How does a nanobody grip a patch of helix and loop made largely of small and aliphatic residues, with a few charges among them? Nonpolar surface must be covered without stranding polar groups away from water. Here the patch belongs to a helix-turn-helix domain-containing protein from Pseudomonadota.

Target: MARGHAQRGNDADLLALADTVRAARTDANLTQADLALVSGVGRDTIIALENGRPGVSLGSALRVLKGLGLTLAPVPRR

Starting nanobody: QVQLVETGGGLVQPGGSLRLSCTASGFTLSRYINTWYRQAPGKQRELVAVIGPGDEFENYTDSVRGRFTISRDNTKNMVYLQMNSLKPEDTAVYYCNVIGSSSWGQGTQVTVSS

Computed backbone of the complex, before any changes:
């Protein structure tokens, strides 16, 4: 059985964020373990975020994005 | 213009110690995630140690955990890497950087040989 944080989520916005995180990480030549170290979060958090899982805290997600040189901003839905 | 300069490398015997320094001009290091990387001949650059902004956290790759210590001196705008119990596999050019920067210094060579 896949562990919960490794299962793909089904929220389109979380999956889009997951794809953004994975792309930025691979472009920087970082493993998931490296990104966990750089962000100050656990590796399971990186795995969960990159699979679009619900339940990743906003604080943890923001730390991961900062570890990639990114941030969050709300945008209007269109 | 932003510059990162690494110093403190050298030749040392196994079991020895070195302290590397990272200085920057043009920005305040403590506002960023500060990193140390190393690159051995024929290998890709690998992460070694990280210190978060405002000393939020310190992290190390498994191969150096317990032997290396990253630290920051905000009054001098410097980041350090204290390397103890050095092994031949620690031989590499060491680089400091900050997250968000695409600029790299020349690095400082660390050579551990008997």

All structures and all verdicts on binding are computed, not measured. Numbering is sequential along each chain, not by an antibody scheme. Replacements are always in the binder, and each variant is compared with the parent sequence, the best design so far.

### Variant 1

Q: Binder Val50 and Phe57, in CDR2, rest on target Val38, with Phe57 also covering Ser39 and Gly40. Glu56 grazes target Arg63. Could Val50→Arg/Glu56→Lys/Phe57→Ile weaken the interaction?

A: Yes, it is predicted to weaken it greatly. No reliable pose emerges. Arginine against a valine, lysine near an arginine and the lost ring are all plausible liabilities.

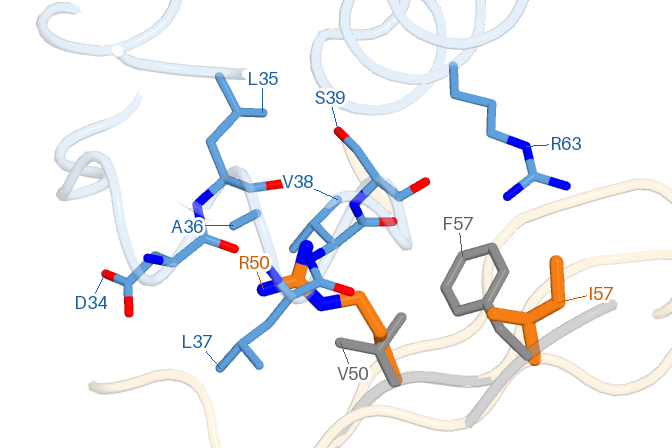
Phe57→Ile and Val50→Arg laid onto the parent's pose near target Leu37, Val38 and Arg63, with old side chains gray, new ones orange and target residues blue. Here and below, any dashes link polar atoms that lie close in one sampled model; the description keeps to bonds found in a majority of the models.

### Variant 2

Q: Phe57 lies across target Val38, Ser39 and Gly40. Before Phe57→Tyr goes on the order sheet, does it hurt binding?

A: No, it is predicted to help, and it becomes the parent sequence. Tyr57 keeps those contacts, reaches target Arg63 and hydrogen-bonds to the backbone of target Val38. The hydroxyl probably adds a polar anchor without sacrificing the ring's packing.

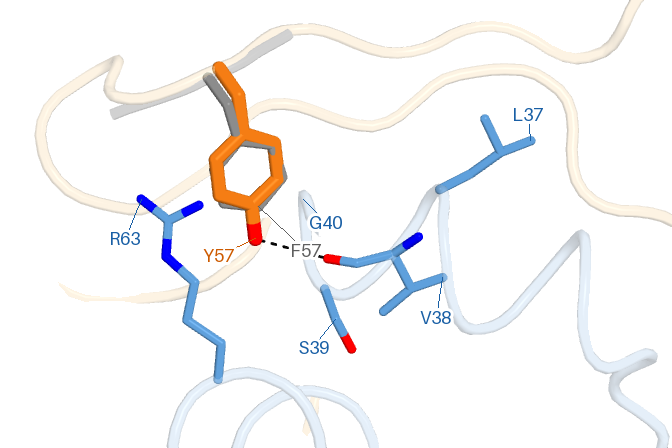
Phe57→Tyr beside target Val38, Ser39, Gly40 and Arg63.

### Variant 3

Q: Tyr57 bonds to target Val38, while neither Gly54 nor Glu58 has a lasting contact. Say we engineer Gly54→Asn/Tyr57→Phe/Glu58→Lys. Gain, loss or no real change?

A: A large predicted loss. Phe57 touches only target Val38, without the hydrogen bond, and binder Glu56 loses a salt bridge to target Arg63. The missing hydroxyl likely matters, though the other replacements may contribute without touching the target.

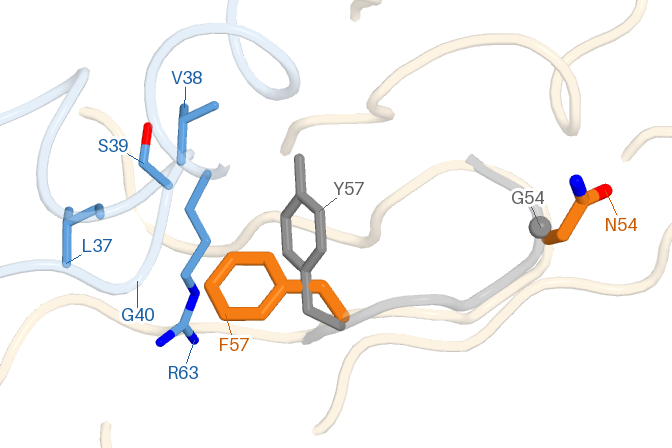
Tyr57→Phe and Gly54→Asn near target Val38 and Arg63, with the old binder laid onto the new pose.

### Variant 4

Q: Next to Tyr57's hold on target Val38, Asn59 bonds to the backbone of target Leu37. Ile99, in CDR3, contacts target Val38, Gly67 and Leu68. Would Tyr57→Ala/Asn59→Tyr/Ile99→Val bind less well than the parent sequence?

A: Yes, far less well by prediction, with no dependable pose. Replacing both backbone-bonding residues is a likely cause, and Val99 cannot be judged separately.

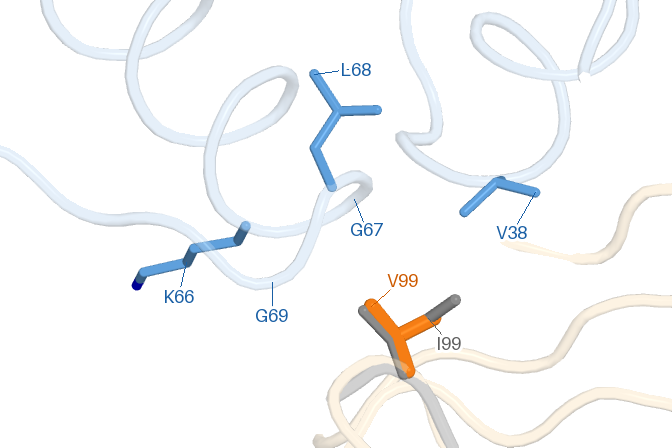
Ile99→Val laid onto the parent's pose near target Val38, Gly67 and Leu68.

### Variant 5

Q: Val50, Tyr57 and Ile99 all press on target Val38. Should Val50→Ser/Tyr57→Gly/Ile99→Tyr be considered a gain-of-binding variant?

A: No, it is expected to lose binding heavily. The model cannot place it with confidence. Serine and glycine presumably uncover target Val38, while tyrosine may be too bulky at 99.

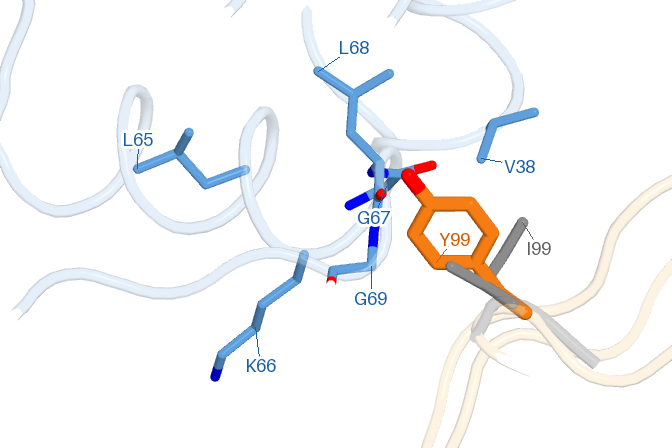
Ile99→Tyr laid onto the parent's pose near target Val38, Gly67 and Leu68.

### Variant 6

Q: Ile33, in CDR1, contacts target Val38 and Lys66, whereas Gly54 and Ser102 hold nothing steadily. Could Ile33→Phe/Gly54→Asp/Ser102→Leu weaken the interaction?

A: Unlikely; it is predicted to strengthen it, and this becomes the parent sequence. Phe33 extends to target Gly67, Leu102 meets target Ala28, and Asp54 stays free. Tyr57 adds backbone bonds to target Leu37 and Gly40, although Glu56's salt bridge goes. Broader nonpolar coverage may explain the gain, but no single replacement can claim it.

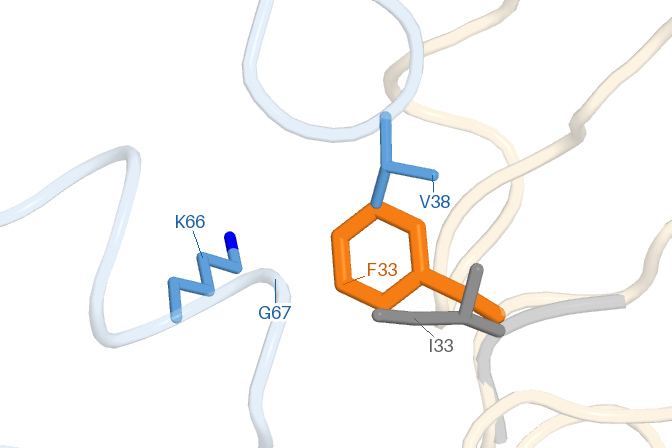
Ile33→Phe beside target Val38, Lys66 and Gly67, with the old binder laid onto the new pose.

### Variant 7

Q: Phe33 covers target Val38, Lys66 and Gly67, Ile99 now meets target Leu30 and Val38, and Gly100 skims target Ala28. Before we order Phe33→Tyr/Ile99→Asn/Gly100→Leu, does it hurt binding?

A: Yes, predicted binding suffers badly. Tyr33 keeps the same partners, but Asn99 only brushes target Gly67, Leu100 makes little contact, and Tyr57 stops packing on target Val38. An amide probably suits the greasy site at 99 poorly.

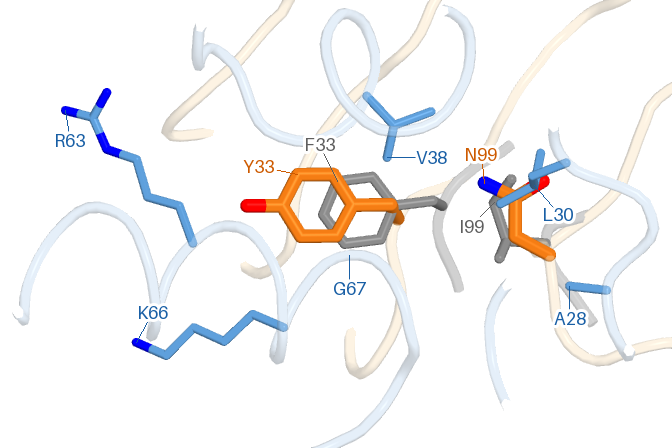
Phe33→Tyr and Ile99→Asn near target Leu30, Val38, Lys66 and Gly67.

### Variant 8

Q: Phe33 and Tyr57 both contact target Val38, and Leu102 sits on target Ala28. Say we engineer Phe33→Ile/Tyr57→Phe/Leu102→Ser. Gain, loss or no real change?

A: A predicted loss. Ile33 reaches only target Val38, Phe57 packs without backbone bonds, and Ser102 lets go. This is the starting nanobody plus Asp54, so that aspartate apparently cannot carry the earlier gains alone.

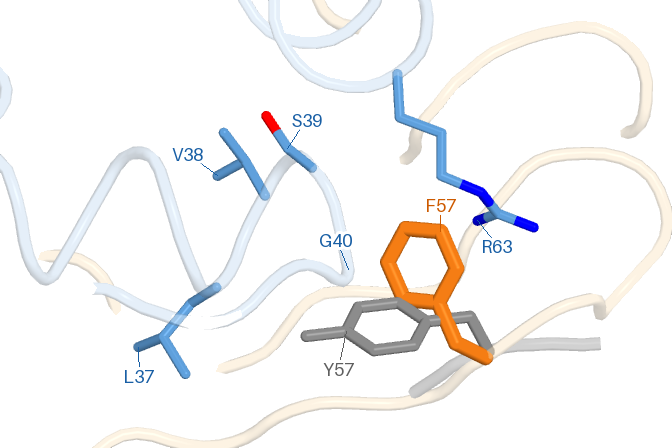
Tyr57→Phe near target Val38, Ser39 and Gly40, with the old binder laid onto the new pose.

### Variant 9

Q: Ile99 touches target Leu30 and Val38, while Glu56 and Ser101 lack steady partners. Would Glu56→Asp/Ile99→Val/Ser101→Asn bind less well than the parent sequence?

A: No, it is predicted to bind better and becomes the parent sequence. Val99 retains only target Val38, and Asp56 and Asn101 find no partners. The contacts do not explain the improvement.

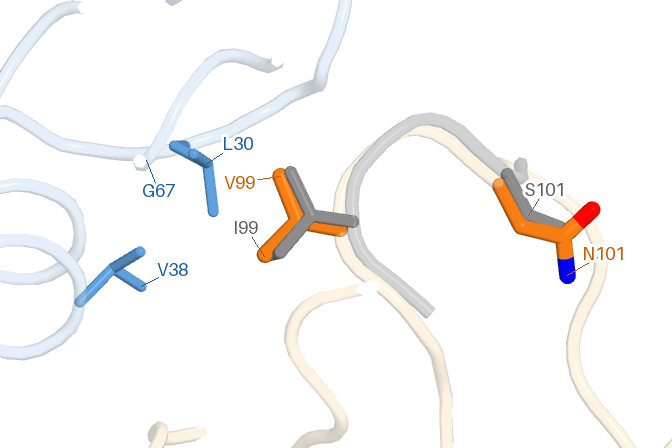
Ile99→Val and Ser101→Asn near target Leu30, Val38 and Gly67.

### Variant 10

Q: Pro53 grazes target Lys66, Gly100 grazes target Ala28, and Asp54 has no steady contact. Should Pro53→Val/Asp54→Gly/Gly100→Leu be considered a gain-of-binding variant?

A: No, a large loss is predicted. Val53 and Leu100 only skim the target, and Leu102 leaves target Ala28. Proline restricts a backbone and glycine frees it, so these replacements may reshape the loops.

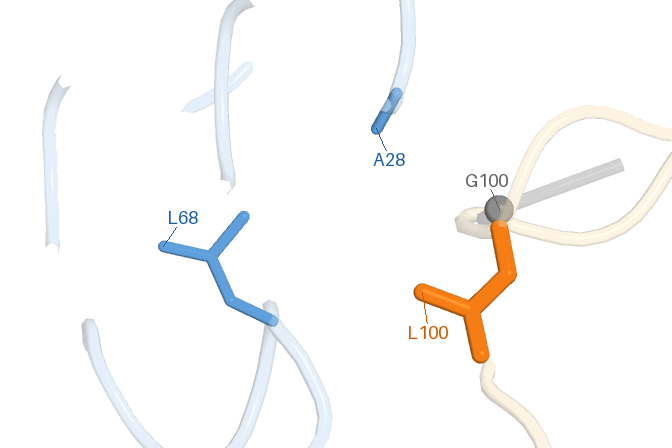
Gly100→Leu near target Ala28 and Leu68.

### Variant 11

Q: Phe33 and Val50 lean on target Val38, and Asn59 bonds to the backbone of target Leu37. Could Phe33→Tyr/Val50→Asp/Asn59→Asp weaken the interaction?

A: Yes, severely in the prediction, which yields no trustworthy pose. Asp50 would probably bury a charge against valine, and Asp59 lacks the amide that can donate a hydrogen bond to a backbone carbonyl.

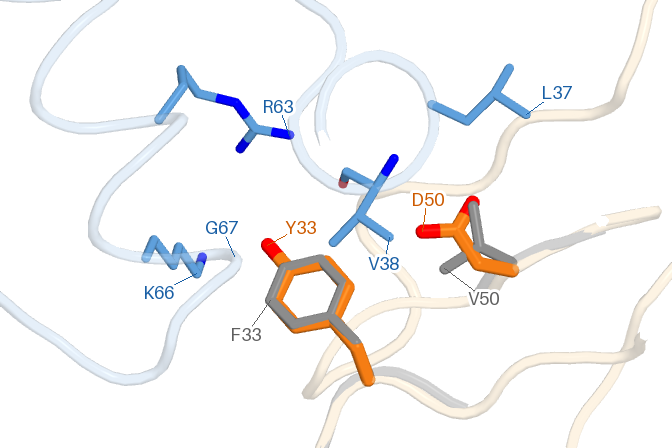
Phe33→Tyr and Val50→Asp laid onto the parent's pose near target Leu37, Val38 and Lys66.

### Variant 12

Q: Phe33 and Val99 contact target Val38, and Tyr57 bonds to the target backbone at Leu37, Val38 and Gly40. Before we order Phe33→Tyr/Tyr57→His/Val99→Pro, does it hurt binding?

A: Yes, predicted binding drops sharply. Tyr33 retains its partners, but His57 keeps only the bond to target Leu37, and Pro99 shifts to target Gly67 and Leu68. Thinner coverage of target Val38 is a likely cause.

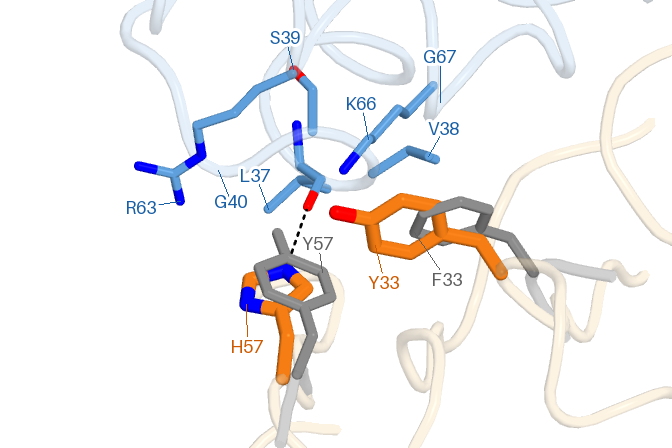
Phe33→Tyr and Tyr57→His near target Leu37, Val38, Gly40 and Lys66.

### Variant 13

Q: Val99 rests against target Val38. Say we engineer Val99→Thr alone. Gain, loss or no real change?

A: A predicted loss. Thr99 still touches target Val38 and has nearly valine's shape, but a hydroxyl replaces a methyl. That hydroxyl presumably gives up water without gaining a partner, suggesting that nonpolar character matters here as well as fit.

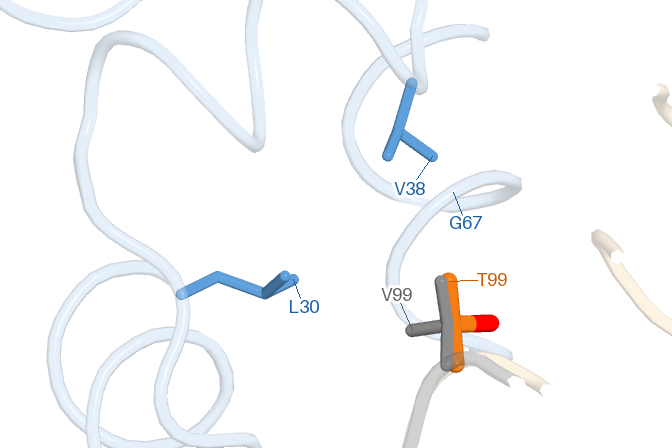
Val99→Thr near target Leu30, Val38 and Gly67.

### Variant 14

Q: Phe33 spans target Val38, Lys66 and Gly67, Asn59 bonds to target Leu37, and Asp54 is unpartnered. Would Phe33→Asn/Asp54→Gln/Asn59→Val bind less well than the parent sequence?

A: Yes, much less well by prediction, and no convincing pose forms. The chemistry seems inverted, with an amide where a ring packed and a hydrocarbon where an amide bonded.

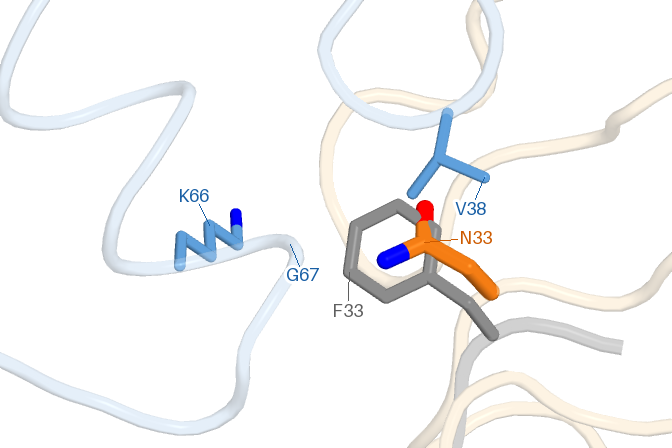
Phe33→Asn near target Val38, Lys66 and Gly67.

### Variant 15

Q: The rings of Phe33 and Tyr57 lie on target Val38, and Leu102 contacts target Ala28. Should Phe33→Thr/Tyr57→Asn/Leu102→Ser be considered a gain-of-binding variant?

A: No, it is expected to lose a great deal. Ser102 disengages, while Thr33 bonds to the backbone of target Gly67, Asn57 to that of target Leu37 and Val38, and Asp56 pairs with target Lys66. These polar contacts apparently cannot repay the lost nonpolar surface.

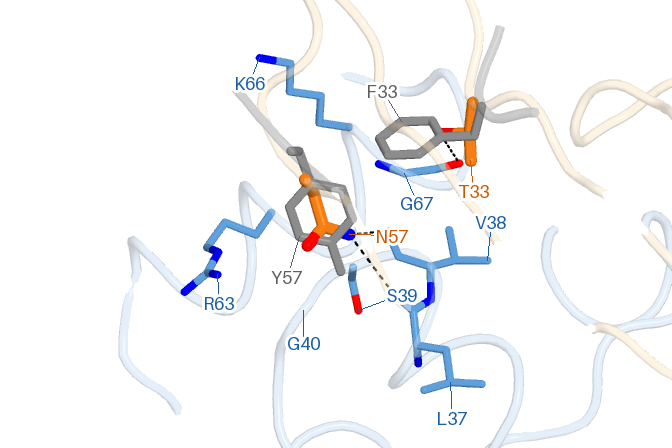
Tyr57→Asn and Phe33→Thr near target Leu37, Val38, Lys66 and Gly67.

### Variant 16

Q: Tyr32, in CDR1, has no persistent target contact. Could Tyr32→Asn weaken the interaction?

A: Unlikely; predicted binding stays similar, and the parent sequence is kept. Asn32 makes no steady contact either, which probably explains why this ring is dispensable.

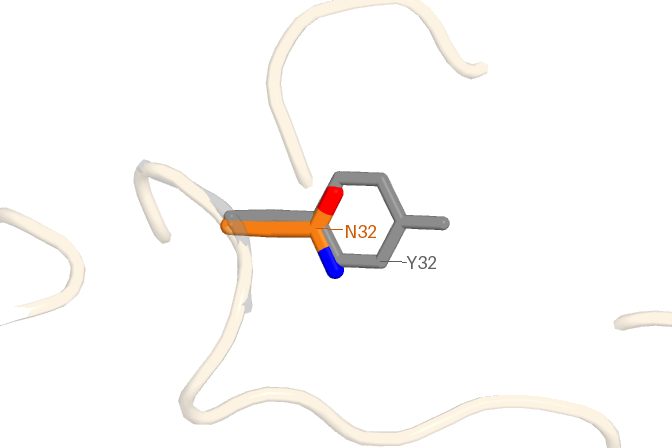
Tyr32→Asn, with no target residue near enough to draw.

### Variant 17

Q: Pro53 brushes target Lys66, while Tyr57 and Asn59 both bond to the backbone of target Leu37. Before we order Pro53→Asn/Tyr57→Ser/Asn59→Met, does it hurt binding?

A: Yes, the predicted loss is large. The nanobody docks differently, with Ser57 on target Val38, Met59 on target Asp34 and Leu37, and Asn53 hardly engaged. The backbone bonds from 57 and 59 vanish, suggesting that they help set the orientation.

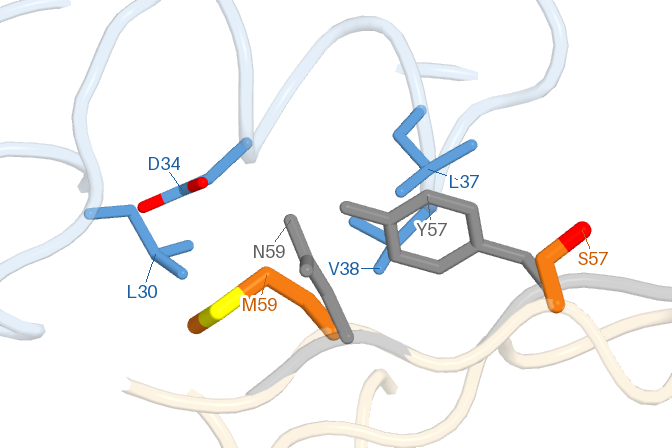
Tyr57→Ser and Asn59→Met near target Asp34, Leu37 and Val38, with the old binder laid onto the new pose.

### Variant 18

Q: Tyr57 and Val99 pack against target Val38, and Asp54 touches nothing steadily. Say we engineer Asp54→Asn/Tyr57→Gln/Val99→Ala. Gain, loss or no real change?

A: A large predicted loss, with no credible pose. Glutamine can hydrogen-bond but has no ring, and alanine is short, so target Val38 probably loses much of its cover.

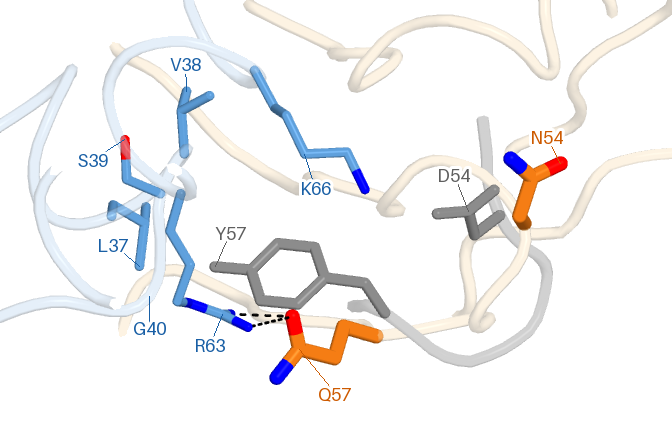
Tyr57→Gln and Asp54→Asn near target Leu37, Val38, Gly40 and Lys66.

### What the target asks of a binder

The best design is variant 9, which carries Ile33→Phe/Gly54→Asp/Glu56→Asp/Phe57→Tyr/Ile99→Val/Ser101→Asn/Ser102→Leu. It is predicted to bind far better than the starting nanobody, with a confidently modelled interface.

Final nanobody: QVQLVETGGGLVQPGGSLRLSCTASGFTLSRYFNTWYRQAPGKQRELVAVIGPDDDYENYTDSVRGRFTISRDNTKNMVYLQMNSLKPEDTAVYYCNVVGNLSWGQGTQVTVSS

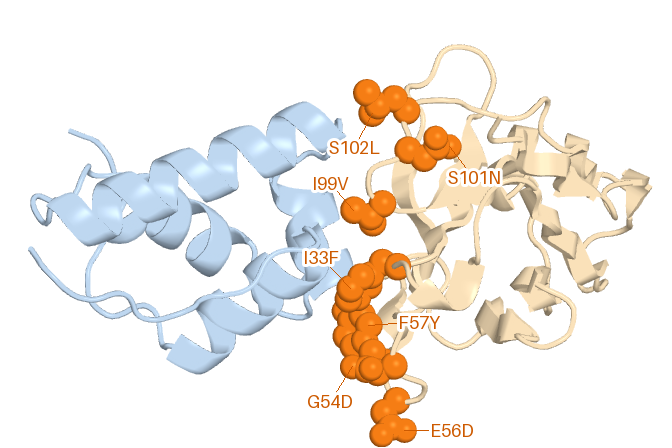
The final complex, with the target pale blue, the binder pale orange and side chains that differ from the start as orange spheres.

The predictions favor a nonpolar enclosure around target Val38, built from binder Phe33, Val50, Tyr57 and Val99. At its edges, binder Leu102 meets target Ala28 and framework Leu47 meets target Asp34 and Leu37. Binder Tyr57 and Asn59 add hydrogen bonds to the target backbone, Tyr57 at Leu37, Val38 and Gly40, and Asn59 at Leu37.

The clearest preferences, each backed by a single replacement, are for tyrosine at 57, which both packs and bonds, and for a nonpolar branched side chain at 99. Phenylalanine at 33, valine at 50, asparagine at 59 and leucine at 102 are favored only on the evidence of combined replacements, while position 32 tolerates asparagine. The predictions argue against putting charged or polar groups at 50 or 99, trading the rings at 33 and 57 for small polar residues, and giving up the backbone hydrogen bonds from 57 and 59.